Scientist: The target is a RiboL-PSP-HEPN domain-containing protein from Pedobacter, possibly just one domain of it: MSDQRNRINTIVALLNSNSNLSIGNLNKVKAELHQVVDVHGISPTRRRNLMKVLHSTRALDSTLNAFVEFHNIKNNAKSIGQYLSQLQKHNEQSLQNLSASERSRYQRSIADLRNKHLHTADSYPANEAEVNNIIGEMQTLISRLATL

The starting design is a 93-residue minibinder: SEEDEEEMDRRHEEAAAEVFRTGLALARAARKLKDEVRRFFEVLGSVNAAEARGLVAEAKRLEEKLGGKYSEEFRRFIDALAGFARVLERMEQ

Co-folded model of the target and the binder:
């Protein structure tokens, strides 16, 4: 009942506690995160895992949008990768930048995997461990956002 | 039931939220602790009850390392971690 539910619950709690997010997006993000758990009964496993990646990365996309909106960072991004680039390169003096290595890490661990599975027919996460790694990386990124 | 699971999810989320709120307050008061507080946040979703008790001990050691500075912020953070551990203990029963 499961480690994944507990991770989602803590991400939701982190979002609720983070004053650095635009409030207008928060309910939509929480609803999307709850879908990661709610699809647990879906079959076959590869479909379930794809849906979990979809819902997780949609939640992260909206969180990144809410974050850049709150900090008045120029917002023409259309993808997680573009948000990561904005966070590395922005000029807001009150906010730390992501390092090049942090941007590269999350590009590889989250954005590239989402793009692979959403842009290629018959492409699915290899197993539940890949899903868990994406969710864990999402938690670490959101934790980083909370402390910038 | 479902009602019990929903109540446990609610308690789990609230206990985690208290850790995050008190940890952010600690990080604002002691900016040099931002990375340490972030490390607590990064593991909170994956710890079991015993590991959460370990986080309580780690937070106490961190306070001692700083000579007892920021004692009110540490107290609230430590209490939140202990509360989170108690919720996990109940979930494991």
């Amino acid at each position: 009942m499961s480690d994944q539910r507990n991770r989602i619950n803590t991400i939701v709690a982190l979002l609720n506690s983070n004053s650095n997010l635009s409030i207008g997006n928060l309910n939509k993000v929480k609803a999307e995160l709850h879908q990661v758990v709610d699809v647990h009964g879906i079959s076959p496993t590869r479909r379930r895992n794809l849906m979990k990646v979809l819902h997780s990365t949609r939640a992260l996309d909206s969180t990144l949008n809410a974050f850049v909106e709150f900090h008045n960072i120029k917002n023409n991004a259309k993808s997680i990768g573009q948000y990561l680039s904005q966070l590395q390169k922005h000029n807001e003096q009150s906010l730390q930048n992501l390092s090049a290595s942090e941007r590269s890490r999350y590009q590889r661990s989250i954005a590239d995997l989402r793009n692979k599975h959403l842009h290629t027919a018959d492409s699915y996460p290899a197993n539940e461990a890949e899903v868990n790694n994406i969710i864990g990386e999402m938690q670490t990124l959101i934790s980083r956002l909370a402390t910038l | 039931s479902e009602e019990d699971e929903e109540e446990m999810d609610r308690r789990h989320e609230e206990a985690a939220a208290e850790v995050f709120r008190t940890g952010l307050a600690l990080a604002r008061a002691a900016r040099k602790l931002k990375d340490e507080v972030r490390r607590f946040f990064e593991v909170l979703g994956s710890v079991n009850a015993a590991e959460a008790r370990g986080l309580v001990a780690e937070a106490k050691r961190l306070e001692e390392k700083l000579g007892g500075k920021y004692s009110e912020e540490f107290r609230r953070f430590i209490d939140a971690l202990a509360g989170f551990a108690r919720v996990l203990e109940r979930m494991e029963q």

How does it sit?

Colleague: Its first two helices form the interface. On binder helix 1, D9 makes a salt bridge with target R5, D9 and H12 hydrogen-bond to target N9, and F20 lies against target T10, A13 and L14. On helix 2, K34, R38, F41 and E42 meet the target's C-terminal stretch, from Q139 to L148. All structures and effects on binding here come from computation, not experiment.

Scientist: The starting design is our template. What happens to a candidate with the binder substitutions K34→Y, R38→Y and M91→T?

Colleague: It underperforms badly in silico. Y34 still touches target T147 but loses lysine's hydrogen bonds to the backbone of T147 and L148. Y38 gains a hydrogen bond to target Y106, while position 91 stays marginal. No single substitution can be blamed.

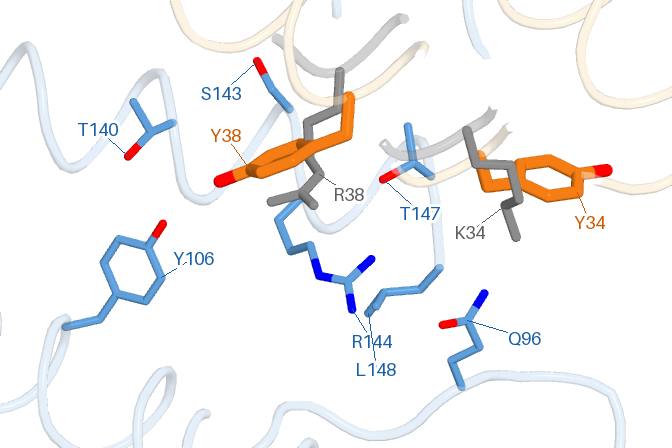
R38→Y and K34→Y near target Y106, R144, T147 and L148, with old side chains gray, new ones orange and target residues blue. Each close-up shows one of several predicted models, with close polar atoms joined by dashes; the text follows the consensus of the predictions, so the two can differ.

Scientist: And E13→D, R38→L and F84→I?

Colleague: That set is computed to be strongly unfavorable. The shorter D13 keeps target N9 but loses V12. L38 removes a positive charge beside target R144 and reaches T147, which looks helpful. Position 84, on helix 4, has no lasting target contact, so any effect there would presumably be indirect.

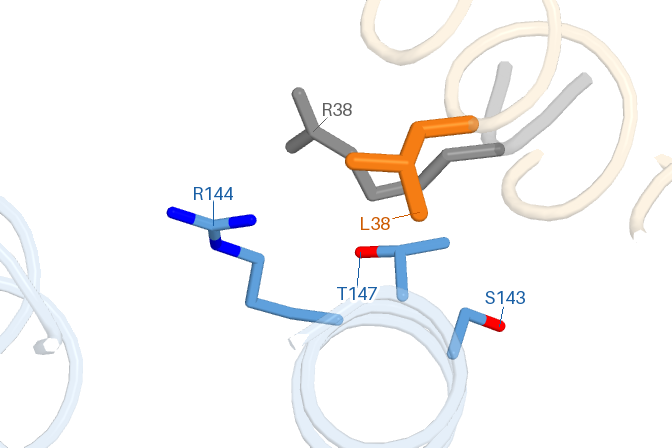
R38→L with target S143, R144 and T147.

Scientist: What about A17→T, S46→N and F84→M?

Colleague: The prediction is essentially unchanged. Binder residues 17 and 46 originally just graze the target. T17 now makes a backbone hydrogen bond with target S17, and loop residue N46 bonds to target R7, while M84 stays off the interface. The added bonds bring no net gain.

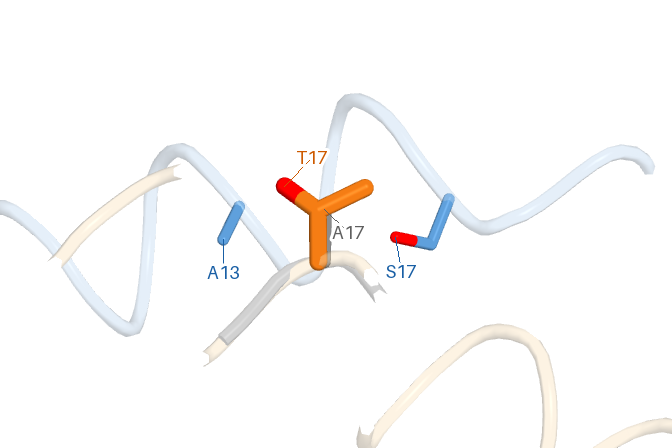
A17→T beside target A13 and S17.

Scientist: How do D9→Y, H12→S and F41→H fare?

Colleague: They underperform by a wide margin in silico. Y9 rests against target R5 without the salt bridge, and the small S12 loses hold of target N6 and N9. Both hydrogen bonds to N9 disappear, although H41 keeps the backbone bond to target Q139. Dismantling the polar network on helix 1 is a plausible cause.

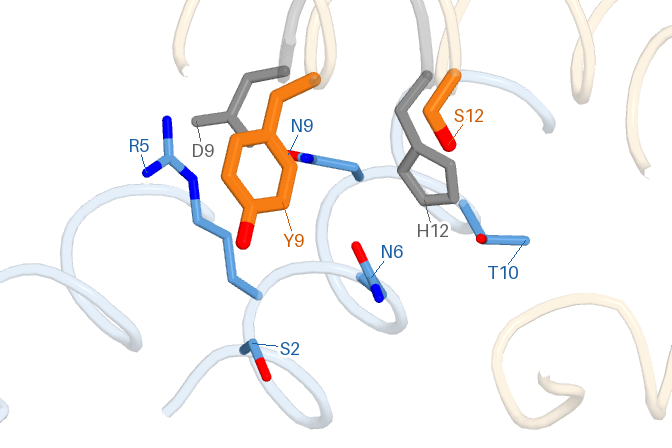
D9→Y and H12→S facing target R5, N6 and N9.

Scientist: What does L44→H do alone?

Colleague: It is computed to be very unfavorable. Either side chain at this loop position only brushes target T10 and Q139, though binder R38 loses contact with target S143. The contacts explain little; leucine may support the loop's shape better than the more polar histidine.

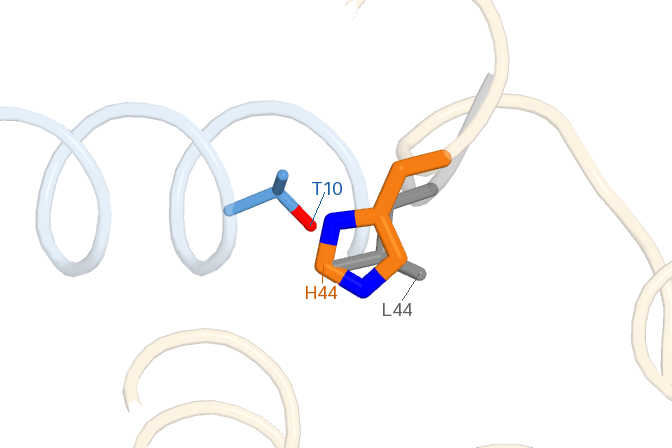
L44→H near target T10.

Scientist: And K34→R?

Colleague: It comes out about level in silico. Arginine keeps the positive charge and the hydrogen bond to the backbone of target L148, while giving up the contacts with T147.

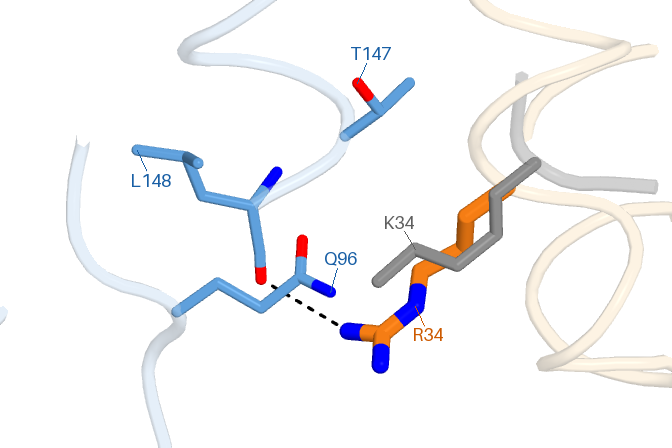
K34→R with target Q96, T147 and L148.

Scientist: What comes of E5→D, A16→S and F41→Q?

Colleague: The candidate falls far behind the template in silico. Binder position 5 makes no persistent contact, S16 only skims target T10 and A13, and Q41 retains the backbone bond to target Q139. The contacts don't explain the drop. Both candidates that make F41 polar do poorly, hinting that its hydrophobic ring matters, but neither isolates it.

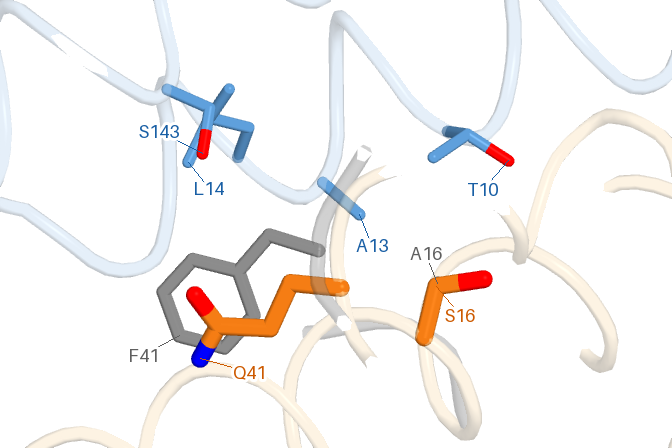
F41→Q and A16→S near target T10, A13, L14 and S143.

Scientist: What about H12→Y?

Colleague: This candidate outperforms the template in silico and replaces it. Histidine lies against target N6 and N9, hydrogen-bonding to N9. Tyrosine trades that bond for bonds to T10 and the backbone of N6, and its ring covers N6, N9 and T10. A longer aromatic side chain with a hydroxyl tip seems to suit this polar patch.

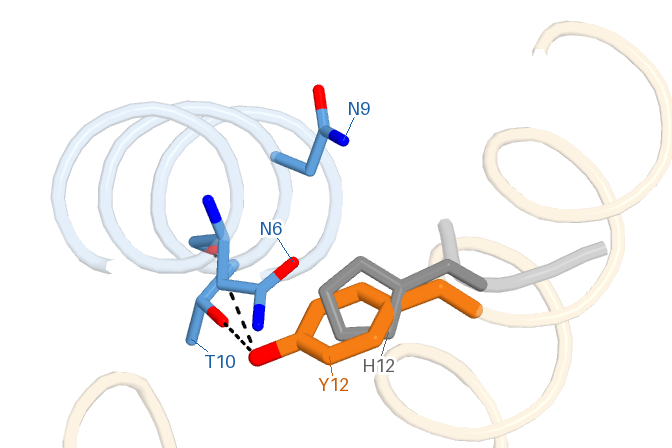
H12→Y against target N6, N9 and T10.

Scientist: With Y12 in place, how do D9→Y, A16→G and M91→F do?

Colleague: They are computed to be unfavorable. Y9 again forfeits the salt bridge to target R5 and the hydrogen bond to N9. G16 and F91 hardly meet the target, though glycine can destabilize a helix. Both candidates with Y9 underperform, which suggests, without proving, that aspartate's charge is useful.

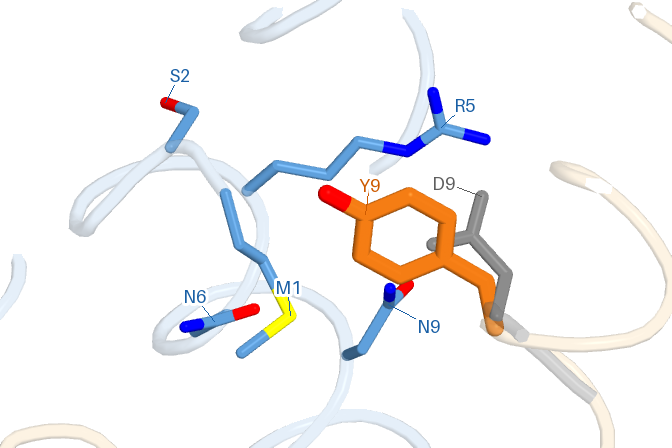
D9→Y beside target R5, N6 and N9.

Scientist: And L24→F, A27→I and F84→Y?

Colleague: The combination is computed to be favorable and becomes the template. Where L24 touches target A146, the broader F24 also reaches L14, S17 and N18, apparently filling space between the target's helices. I27 lightly meets target T147, and Y84 stays away. Binder K34 and L44 gain hydrogen bonds to target Q96 and Q139, respectively, while the bonds to the N6 and L148 backbones go. F24 is the likeliest contributor, but the credit belongs to the set.

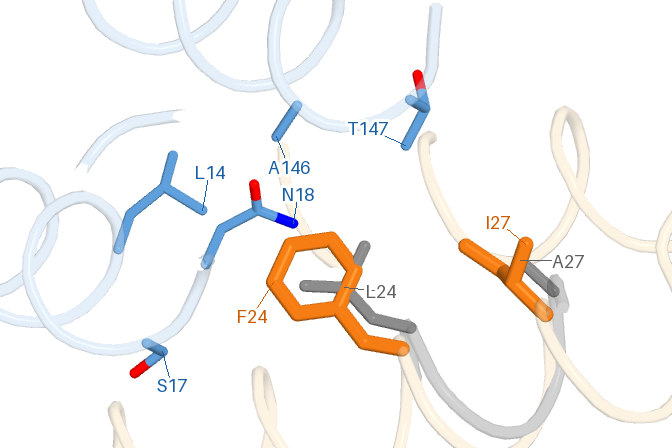
L24→F and A27→I with target L14, S17, N18, A146 and T147.

Scientist: What does K34→R do on this template?

Colleague: It makes little computed difference. Like lysine, arginine hydrogen-bonds to target Q96 and touches T147, and it also leans against Q96. Either long, basic side chain seems to fit.

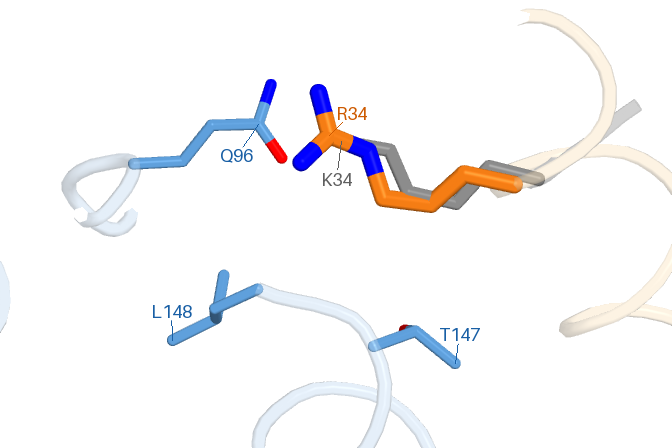
K34→R near target Q96, T147 and L148.

Scientist: And K34→A?

Colleague: That is roughly neutral in silico too. Alanine loses target Q96 and T147, while binder F24, F41 and E42 pick up contacts with target T147, S143 and R7, respectively. Lysine's hydrogen bond looks dispensable, or these shifts compensate for it.

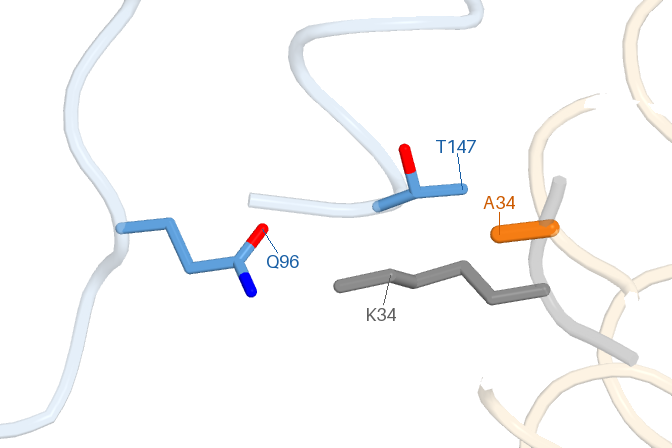
K34→A with target Q96 and T147.

Scientist: What about E5→R?

Colleague: The predicted outcome hardly moves. The binder's glutamate is only in glancing contact with target R5. Arginine lies against it, bringing like charges together, but side chains at the interface edge may have room to ease that repulsion.

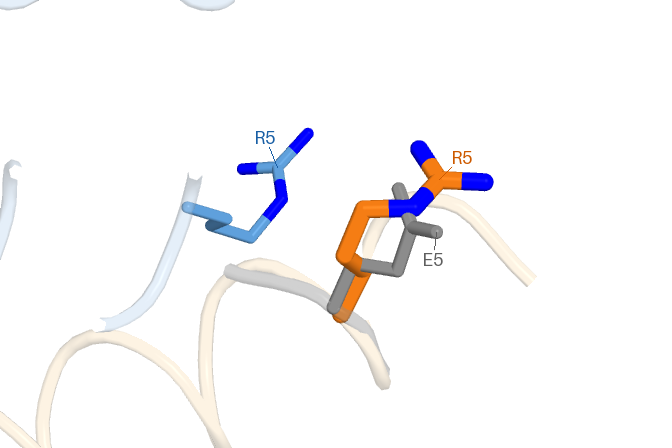
Binder E5→R beside target R5.

Scientist: How do Y12→W, F24→L and V43→L fare?

Colleague: They underperform severely in silico. W12 keeps only target N6, losing N9 and the hydrogen bond to T10. L24 retains only target N18, and L43 loses valine's faint contact with Q139. Binder D9 also loses its bond to target N9. Thinner contact along helix 1 probably explains much of this, though the substitutions can't be separated.

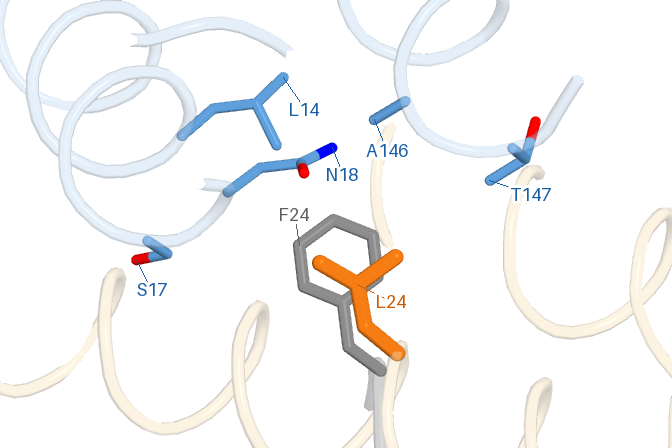
F24→L among target L14, S17, N18, A146 and T147.

Scientist: And G45→D?

Colleague: It is computed to be highly unfavorable. This loop glycine sits lightly against target D3, N6, R7 and T10. Aspartate presses against R7, T10 and Q139 without forming a salt bridge, and binder L44 loses its backbone bond to Q139. The loop may need glycine's small size or backbone freedom.

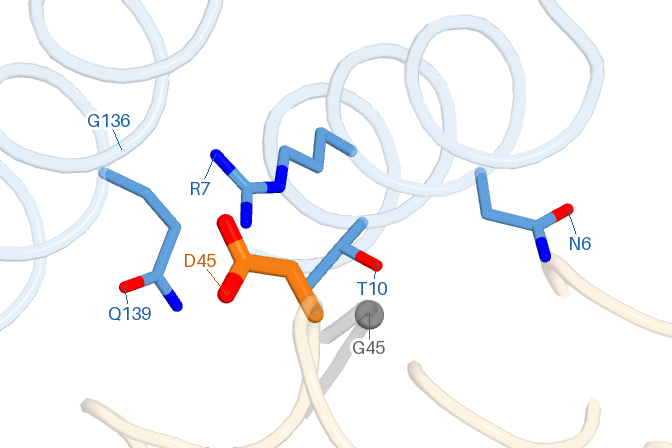
G45→D near target R7, T10 and Q139.

Scientist: What happens with A17→W, I27→T and E42→N?

Colleague: The candidate roughly matches the template in silico. W17 extends onto target N16 and S17. N42 keeps target T140, adding a hydrogen bond to S143 and a backbone bond to R7. Meanwhile, binder T27 and R38 lose touch with target T147, so gains and losses may cancel.

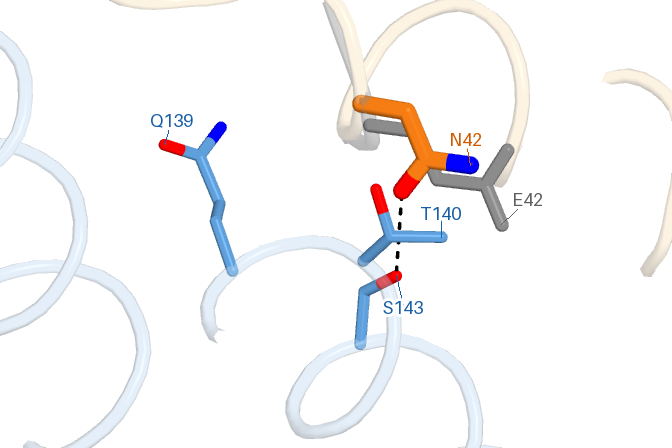
E42→N with target Q139, T140 and S143.

Scientist: And E5→D?

Colleague: There is no appreciable computed change. The shorter acid gives up a faint contact with target R5, which apparently contributes little.

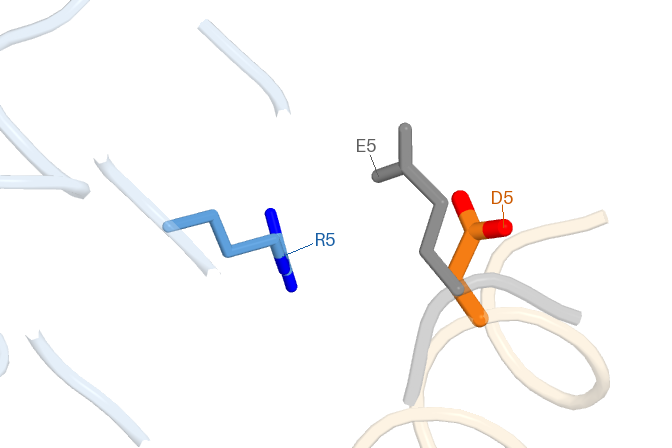
Binder E5→D near target R5.

Scientist: Which design is best overall?

Colleague: The template carrying H12→Y, L24→F, A27→I and F84→Y. It far outperforms the start in silico, and its interface is predicted with confidence.

Its sequence is: SEEDEEEMDRRYEEAAAEVFRTGFALIRAARKLKDEVRRFFEVLGSVNAAEARGLVAEAKRLEEKLGGKYSEEFRRFIDALAGYARVLERMEQ

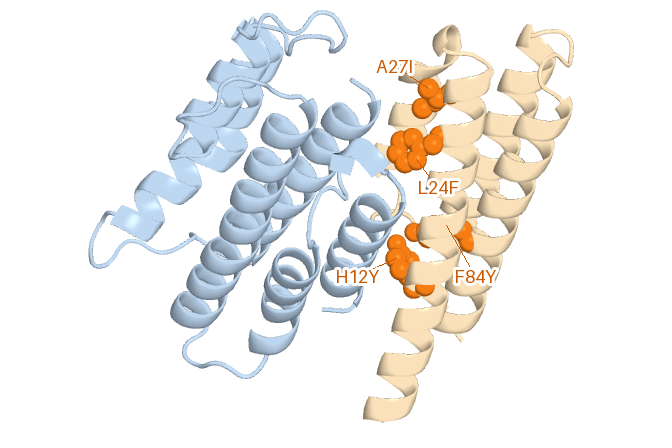
The final complex, with the target pale blue, the binder pale orange and side chains that differ from the start as orange spheres.

Scientist: So what does this target want from a binder?

Colleague: The predictions favor an aromatic face on binder helix 1: Y12 bonding to target T10, F20 over T10, A13 and L14, and F24 spanning L14 to A146. Beside these, they favor an acidic D9 paired with target R5 and N9. On helix 2, R38, F41 and E42 cover the target from Q139 to T147, although their individual importance is unresolved. The following loop does best in silico with hydrophobic L44 and tiny G45.

Binder position 5 tolerates either charge, and position 34 accepts lysine, arginine or alanine. The clearest things to avoid are histidine at 44 and aspartate at 45. On weaker evidence, from combined substitutions, the predictions also disfavor removing the charge at 9, putting serine or tryptophan at 12, shrinking F24 or making F41 polar.